The target was an ABM domain-containing protein.

Target sequence: MYKIRRVYRSKAGEAANLARLVYEQAKIYRDSGHRGEFTVSYNGYTLPGEQNMVILEWQDDKIMSPMRTGNNRPFEGIEAGLKFRPLIESQHIEFFEMIDPATMGDSCFI

Starting binder sequence: GHPFNPSPKIIKEYVQVELDKAEGRSEEEAIAAVKRLEKRMREAGVSERSIEIALYQLEVLLFPGQ

Folding the sequences together gives this model.
């Protein structure tokens, strides 16, 4: 099981707007069954840390890139992404393996 | 033998080569860059997981709203 994190850096002052639009895209993907539950968090200007940052996270048992043949993204999700593309200054993606305390000893032997 | 799991630096180098070719160009050229990256890494014996990670890293850069 992976936790997958997309990190967006918005244009100055646009973090809340970008976060809302990223949320709307992720909601479309969840509601269609394309992806699971997710969270969207942002730091616009009012908290310590990196400013103009939006973080999207979800969990998946596979890593599959969006443009893979057979990755049937709903059209409404693609359209939602076009709305926020101009607000992005930069982005990257991070991957984490989730710890499973119930099987931790057994995973040493798999 | 075993599938190759390149370091994050090596994955970044694979991605950067294709990014340099495709950035700022047509969607068709961006799609072609993703296909070339997959082919090059597969030919090098890179594991399927490492290929998917590299493709994802390239795709978020070439298709930023996706």
């Amino acid at each position: 099981m992976y936790k997958i994190r997309r990190v967006y850096r918005s244009k100055a002052g646009e973090a809340a707007n970008l976060a809302r639009l990223v949320y709307e895209q992720a909601k479309i993907y969840r509601d269609s069954g394309h992806r699971g539950e997710f969270t969207v968090s942002y730091n616009g200007y009012t908290l310590p840390g990196e400013q103009n940052m939006v973080i999207l996270e979800w969990q998946d048992d596979k890593i599959m890139s969006p443009m893979r043949t057979g990755n049937n993204r709903p059209f409404e999700g693609i359209e939602a992404g076009l709305k926020f593309r101009p607000l992005i200054e930069s982005q990257h993606i991070e991957f984490f393996e989730m710890i499973d305390p119930a099987t931790m000893g057994d995973s040493c032997f798999i | 033998g075993h599938p190759f799991n390149p370091s994050p630096k090596i994955i970044k180098e694979y991605v950067q080569v294709e990014l340099d070719k495709a950035e700022g160009r047509s969607e068709e050229e961006a799609i072609a860059a993703v296909k070339r990256l997959e082919k090059r890494m597969r030919e090098a014996g890179v594991s399927e997981r490492s290929i998917e990670i590299a493709l994802y890293q390239l795709e978020v850069l070439l298709f930023p709203g996706q």

All structures and binding effects described here were computed, and none was measured in a laboratory.

## Candidate 1

When the binder replacement Q66→W was modeled, the complex was essentially unaffected. Tryptophan kept the backbone hydrogen bond to target R6 and the packing against M67. It gave up a hydrogen bond to R73 and reached I78, apparently an even trade. The starting design remained the template.

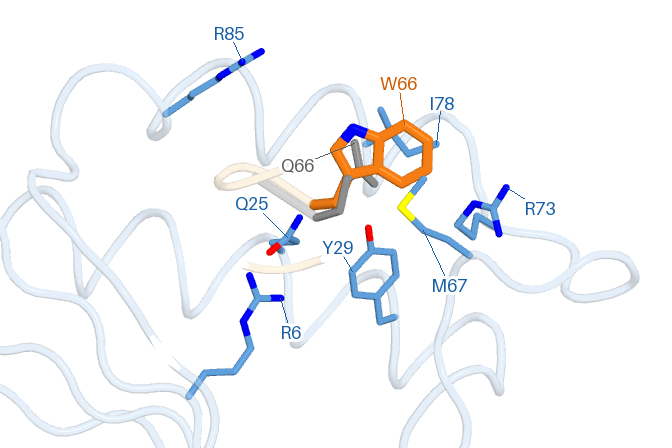
Q66→W near target R6, M67, R73 and I78, with the old side chain gray, the new one orange and target residues blue. These views use one predicted model apiece and draw its polar contacts as dashes; the text goes by what most predictions agree on, which may be fewer bonds.

## Candidate 2

For V60→N, G65→S and Q66→D together, predicted binding was sharply down. The binder could not be placed reliably, so the cause stayed unclear. V60 had rested against target R6 and Q91, while the backbones of G65 and Q66 had bonded to Q25 and R6. The template stood.

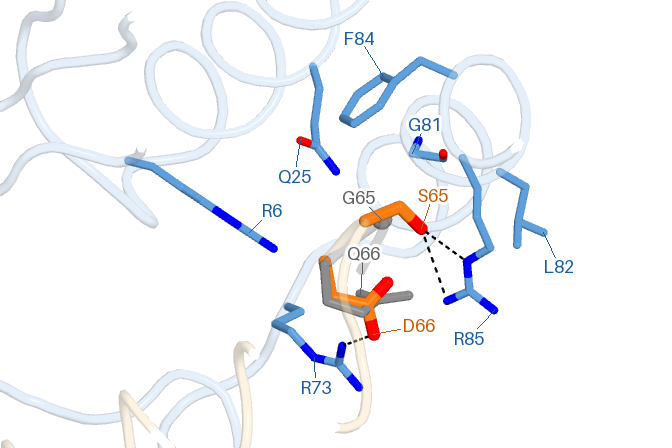
Q66→D and G65→S near target R6, Q25, R73 and R85.

## Candidate 3

With S26→P, E52→D and Q66→H, the target was expected to be held more tightly. The shorter D52 kept the salt bridge to target R68 and added packing against M64 and S65. H66 lay against R73 and gained backbone hydrogen bonds to Q25 and R73, while P26 made no lasting contact. All three replacements entered the template, with the credit undivided.

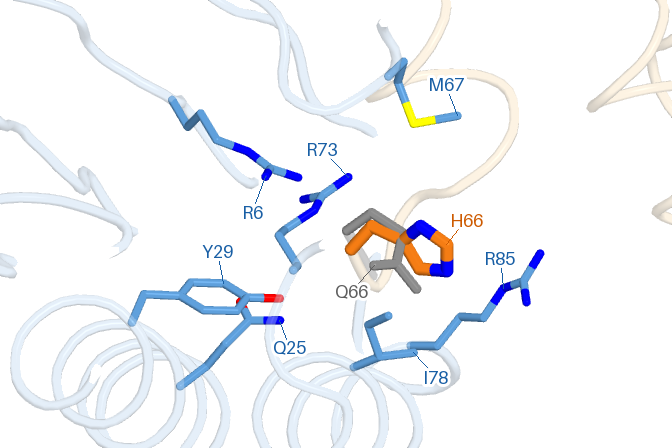
Q66→H near target R6, Q25 and R73.

## Candidate 4

When the reversal H66→Q was modeled, the complex was destabilized. Glutamine hydrogen-bonded to target R73 but no longer packed against it, and the backbone bond to Q25 disappeared. This isolated a benefit of histidine, whose flat ring may have seated the binder's tail against the arginine. H66 stayed.

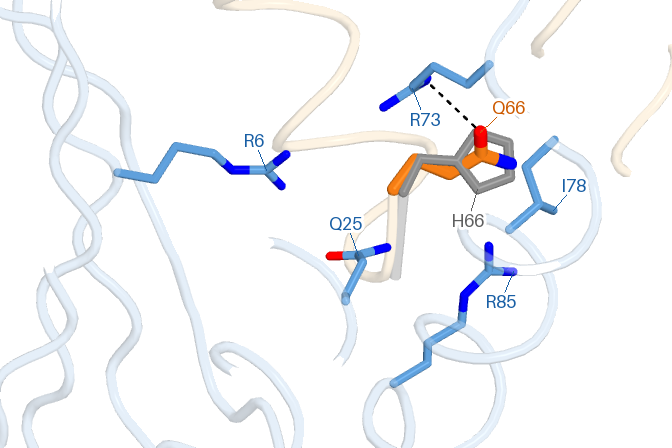
H66→Q near target R6, Q25 and R73.

## Candidate 5

The call for E48→Q, I53→L and Q57→N was a steep drop in predicted binding. No dependable binding geometry emerged. The replacements removed the charge paired with target R68, reshaped a side chain touching I63 and F95, and shortened one that only grazed I93 and F95. None was kept.

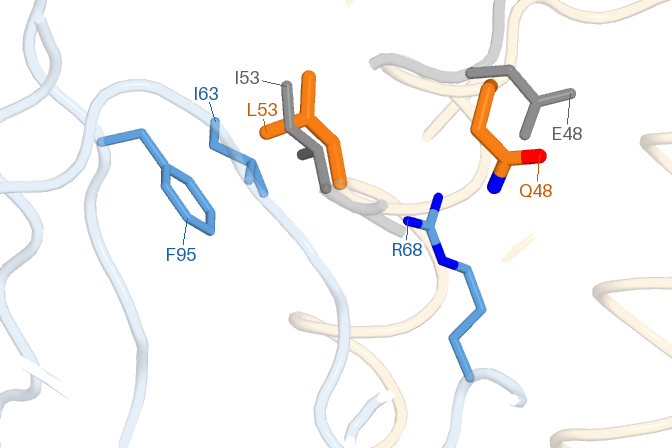
I53→L and E48→Q near target I63, R68 and F95.

## Candidate 6

With D52→N, the target was predicted to be held about equally tightly. Asparagine exchanged the salt bridge to target R68 for a hydrogen bond and bonded to the backbones of I63 and S65. Binder E38 meanwhile paired with R68, perhaps compensating. A charge at 52 thus seemed dispensable, though the template retained D52.

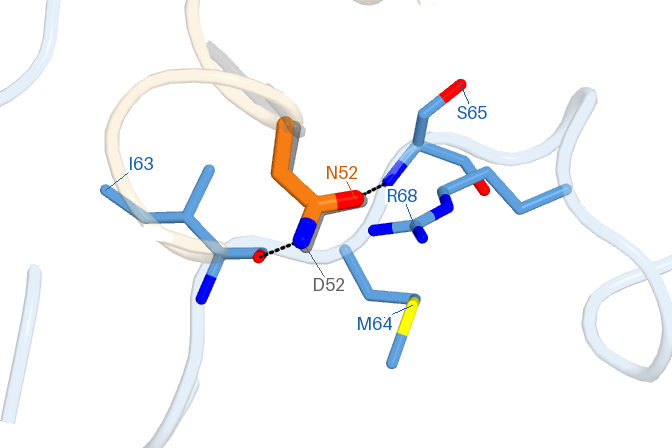
D52→N near target I63, M64, S65 and R68.

## Candidate 7

When E48→R, Y56→F and E59→L were modeled, the complex was strongly destabilized. Its arrangement was too uncertain to interpret. The acids had paired with target R68 and R73, and Y56 had hydrogen-bonded to the M64 backbone. All three replacements removed groups suited to those interactions, so any could have mattered. The template was unchanged.

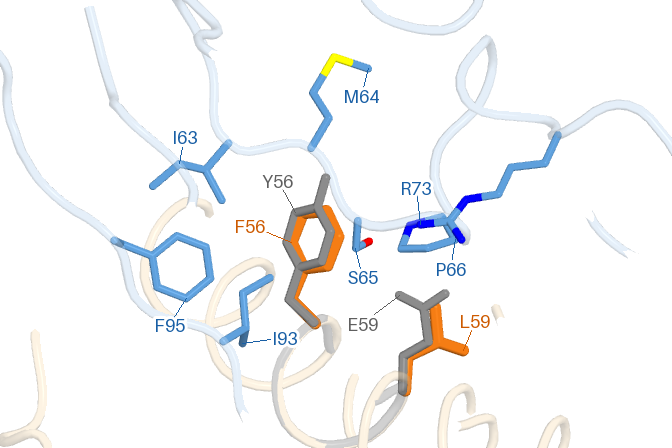
Y56→F and E59→L near target M64, P66, R73 and F95.

## Candidate 8

For I53→L alone, predicted binding was down. Both side chains touched target I63 and F95, so the contacts did not explain the loss. Isoleucine branches closer to the backbone and may simply have fitted this hydrophobic patch better. I53 was retained.

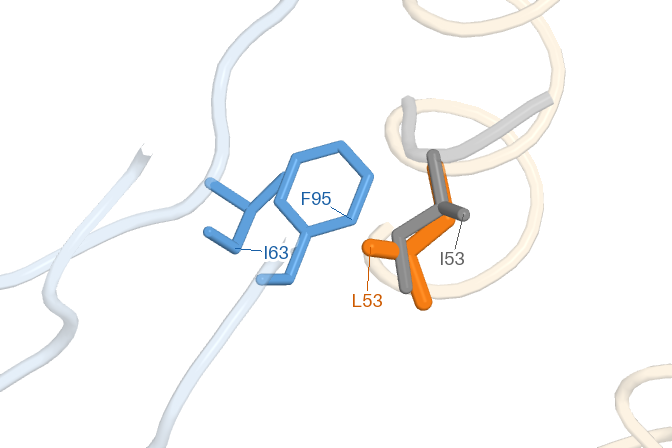
I53→L near target I63 and F95.

## Candidate 9

With Y56→W, a tighter hold on the target was predicted. Tryptophan lost contact with target I63 but still met W58, M64, S65, P66, I93 and F95, and kept the hydrogen bond to the M64 backbone. Its larger ring probably covered this mostly nonpolar surface better, while still supplying a hydrogen-bond donor. Elsewhere, binder I31 reached M67 and H66 reached I78. W56 joined the template.

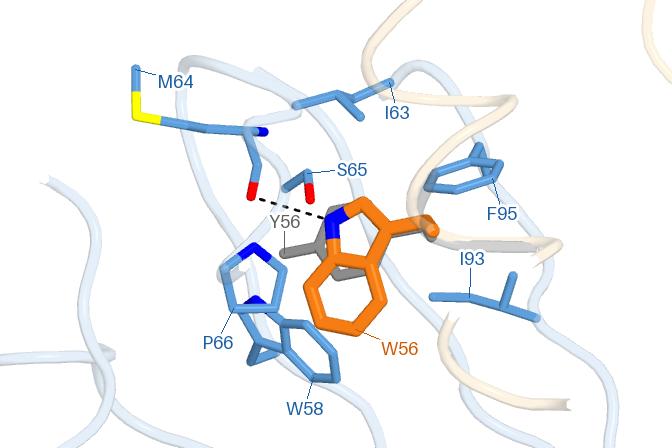
Y56→W near target W58, M64, P66, I93 and F95.

## Candidate 10

When K12→R, I31→Y and E48→D were modeled, the complex was about as stable as the template. Y31 packed against target M67 as isoleucine had, D48 preserved the salt bridge to R68, and position 12 stayed away from the interface. These replacements were not carried forward.

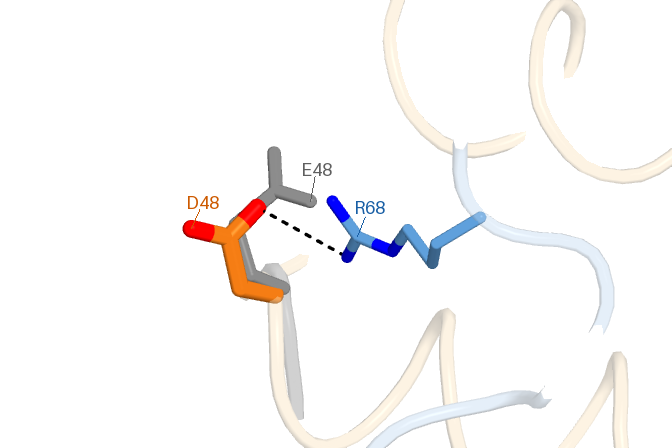
E48→D beside target R68.

## Candidate 11

The call for E38→N, R49→Y and E59→Q was lower predicted binding. Y49 traded a hydrogen bond to target Y2 for packing against Y2 and I63. Q59 lost the hydrogen bond to S65, and position 38 still only brushed R68. The lost polar contacts may have outweighed the added packing. The template stood.

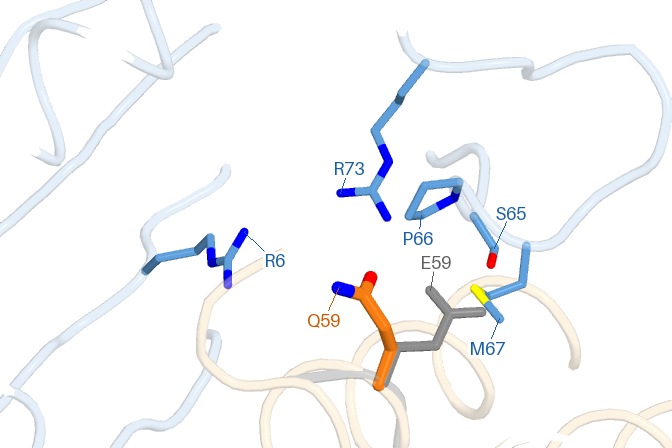
E59→Q near target S65, P66 and M67.

## Candidate 12

With E48→W, W56→I and V60→W, the expected hold on the target was far weaker. No trustworthy placement was found. The set removed an acid beside target R68, shrank the central aromatic side chain and added bulk against Q91, H92 and I93. Their effects could not be separated, and all were discarded.

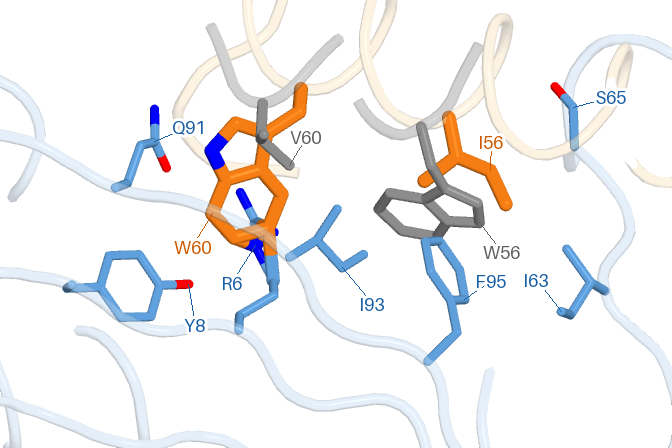
W56→I and V60→W near target Q91, I93 and F95.

## Candidate 13

When P6→M, I31→Y and R49→K were modeled, the complex was stabilized. The contacts offered no clear reason: M6 had no persistent partner, Y31 still touched target M67, and K49 lost the hydrogen bond to Y2. Since I31→Y had also appeared in a neutral set, it could not be credited alone. This candidate became the template.

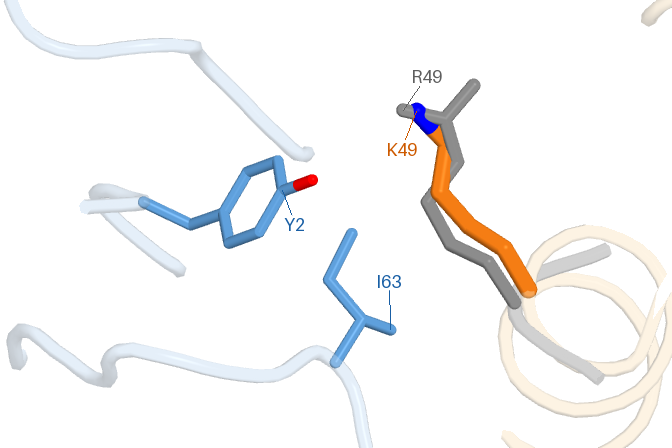
R49→K near target Y2 and I63.

## Candidate 14

For P3→L, A22→G and E48→D, predicted binding fell sharply. D48 kept its salt bridge to target R68, and neither other position made steady contact. Binder P64 lost its backbone bond to Q91, and H66 left I78. Glycine might have loosened the binder's first helix, but nothing isolated that effect. The template was retained.

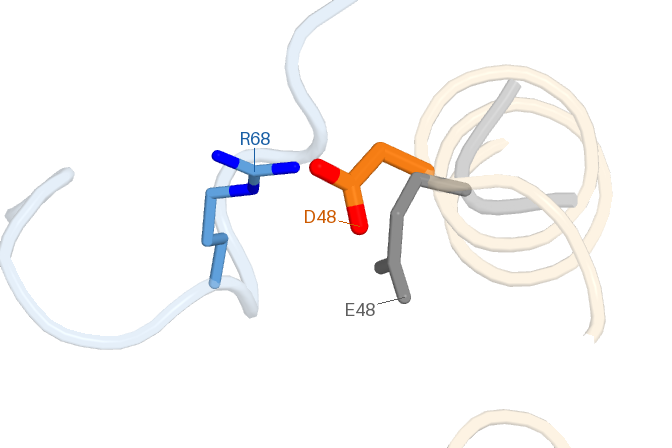
E48→D beside target R68.

## Candidate 15

With V34→M, D52→E and G65→S, the target was predicted to be held more weakly. M34 still met target M67, E52 added a hydrogen bond to S65, and the new binder serine touched G81 and R85. However, binder E48 lost its bridge to R68 and E59 left M67. Local gains may have displaced useful contacts nearby. None of the replacements was kept.

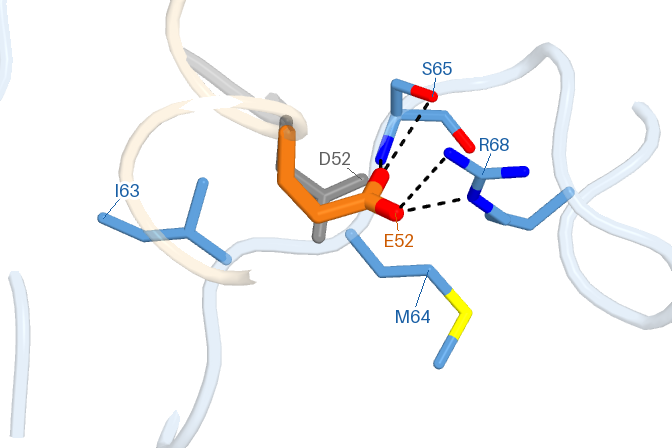
D52→E near target I63, M64, S65 and R68.

## Candidate 16

When D52→L, W56→T and E59→W were modeled, the complex was greatly destabilized. L52 lost the polar bonds to target S65 and R68. T56 reached only I93 and F95, leaving much of tryptophan's patch uncovered. W59 added packing against P66, apparently too little to compensate. The template was unchanged.

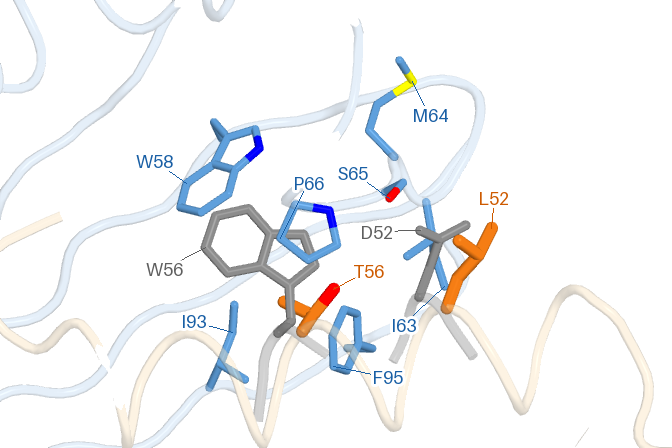
W56→T and D52→L near target W58, M64, S65, I93 and F95.

## Candidate 17

The call for E48→Q, I53→Y and L55→E was much lower predicted binding. Q48 lost the salt bridge to target R68, and Y53 kept F95 but lost I63. E55 replaced packing with a hydrogen bond to S65 and its own bridge to R68, which did not rescue the set. The template stood.

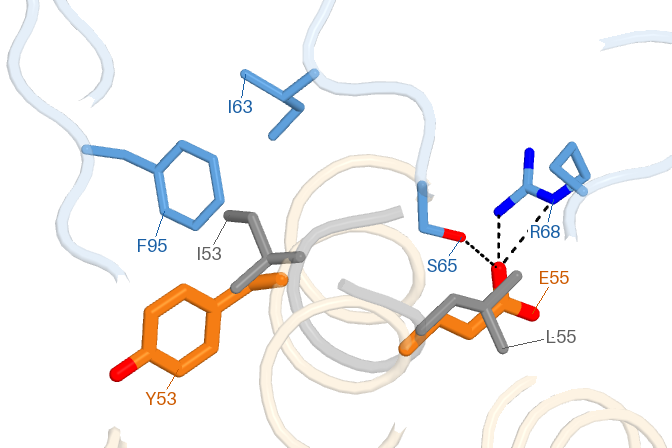
L55→E and I53→Y near target I63, S65, R68 and F95.

## Candidate 18

With E38→A, E48→L and F63→W, a far weaker hold on the target was predicted. L48 could not pair with target R68, A38 lost even a glancing contact with it, and W63 touched M67 just as phenylalanine had. Removing two acids near the arginine was a plausible cause, though untested alone. The set was dropped.

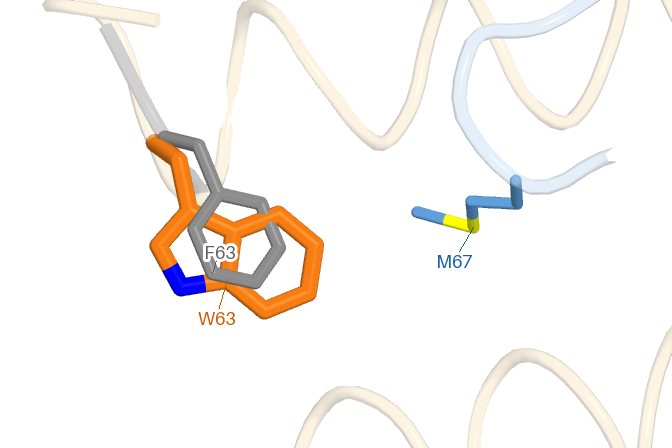
F63→W beside target M67.

## The resulting design

Candidate 13 was the best overall, with a confidently modeled interface and predicted binding far better than the start. It carried P6→M, S26→P, I31→Y, R49→K, E52→D, Y56→W and Q66→H.

Final binder sequence: GHPFNMSPKIIKEYVQVELDKAEGRPEEEAYAAVKRLEKRMREAGVSEKSIDIALWQLEVLLFPGH

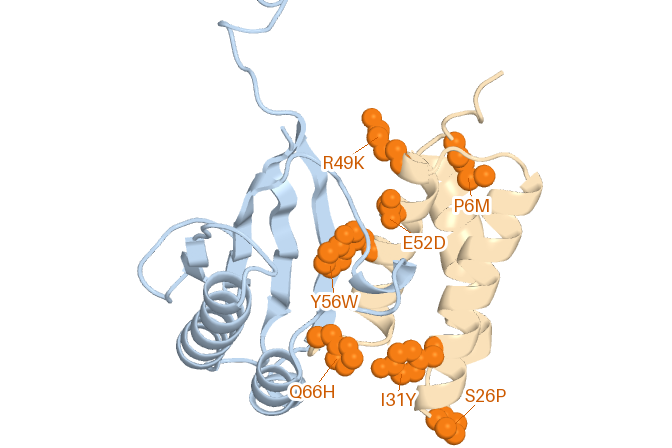
The final complex, with the target pale blue, the binder pale orange and side chains that differ from the start as orange spheres.

The predictions favored an interface built on the binder's third helix and tail. Single replacements gave the firmest lessons: tryptophan over tyrosine at 56, against the target patch around W58, M64, I93 and F95; isoleucine over leucine at 53, against I63 and F95; and histidine over glutamine at 66, beside R73.

Near target R68, they favored a short polar side chain at binder position 52, either aspartate or asparagine, and probably an acid at 48. Every candidate lacking that acid fared far worse, although each carried other replacements. The best design also kept V60 against the target's Q91–I93 strand, surrounded target M67 with Y31, V34, E59 and F63, and used the backbones of P64 and G65 to bond to Q91 and Q25.

On evidence from combined replacements, the predictions argued against shrinking binder position 56, making 52 hydrophobic, changing V60, or putting glycine in the first helix. Added contacts alone did not guarantee better predicted binding.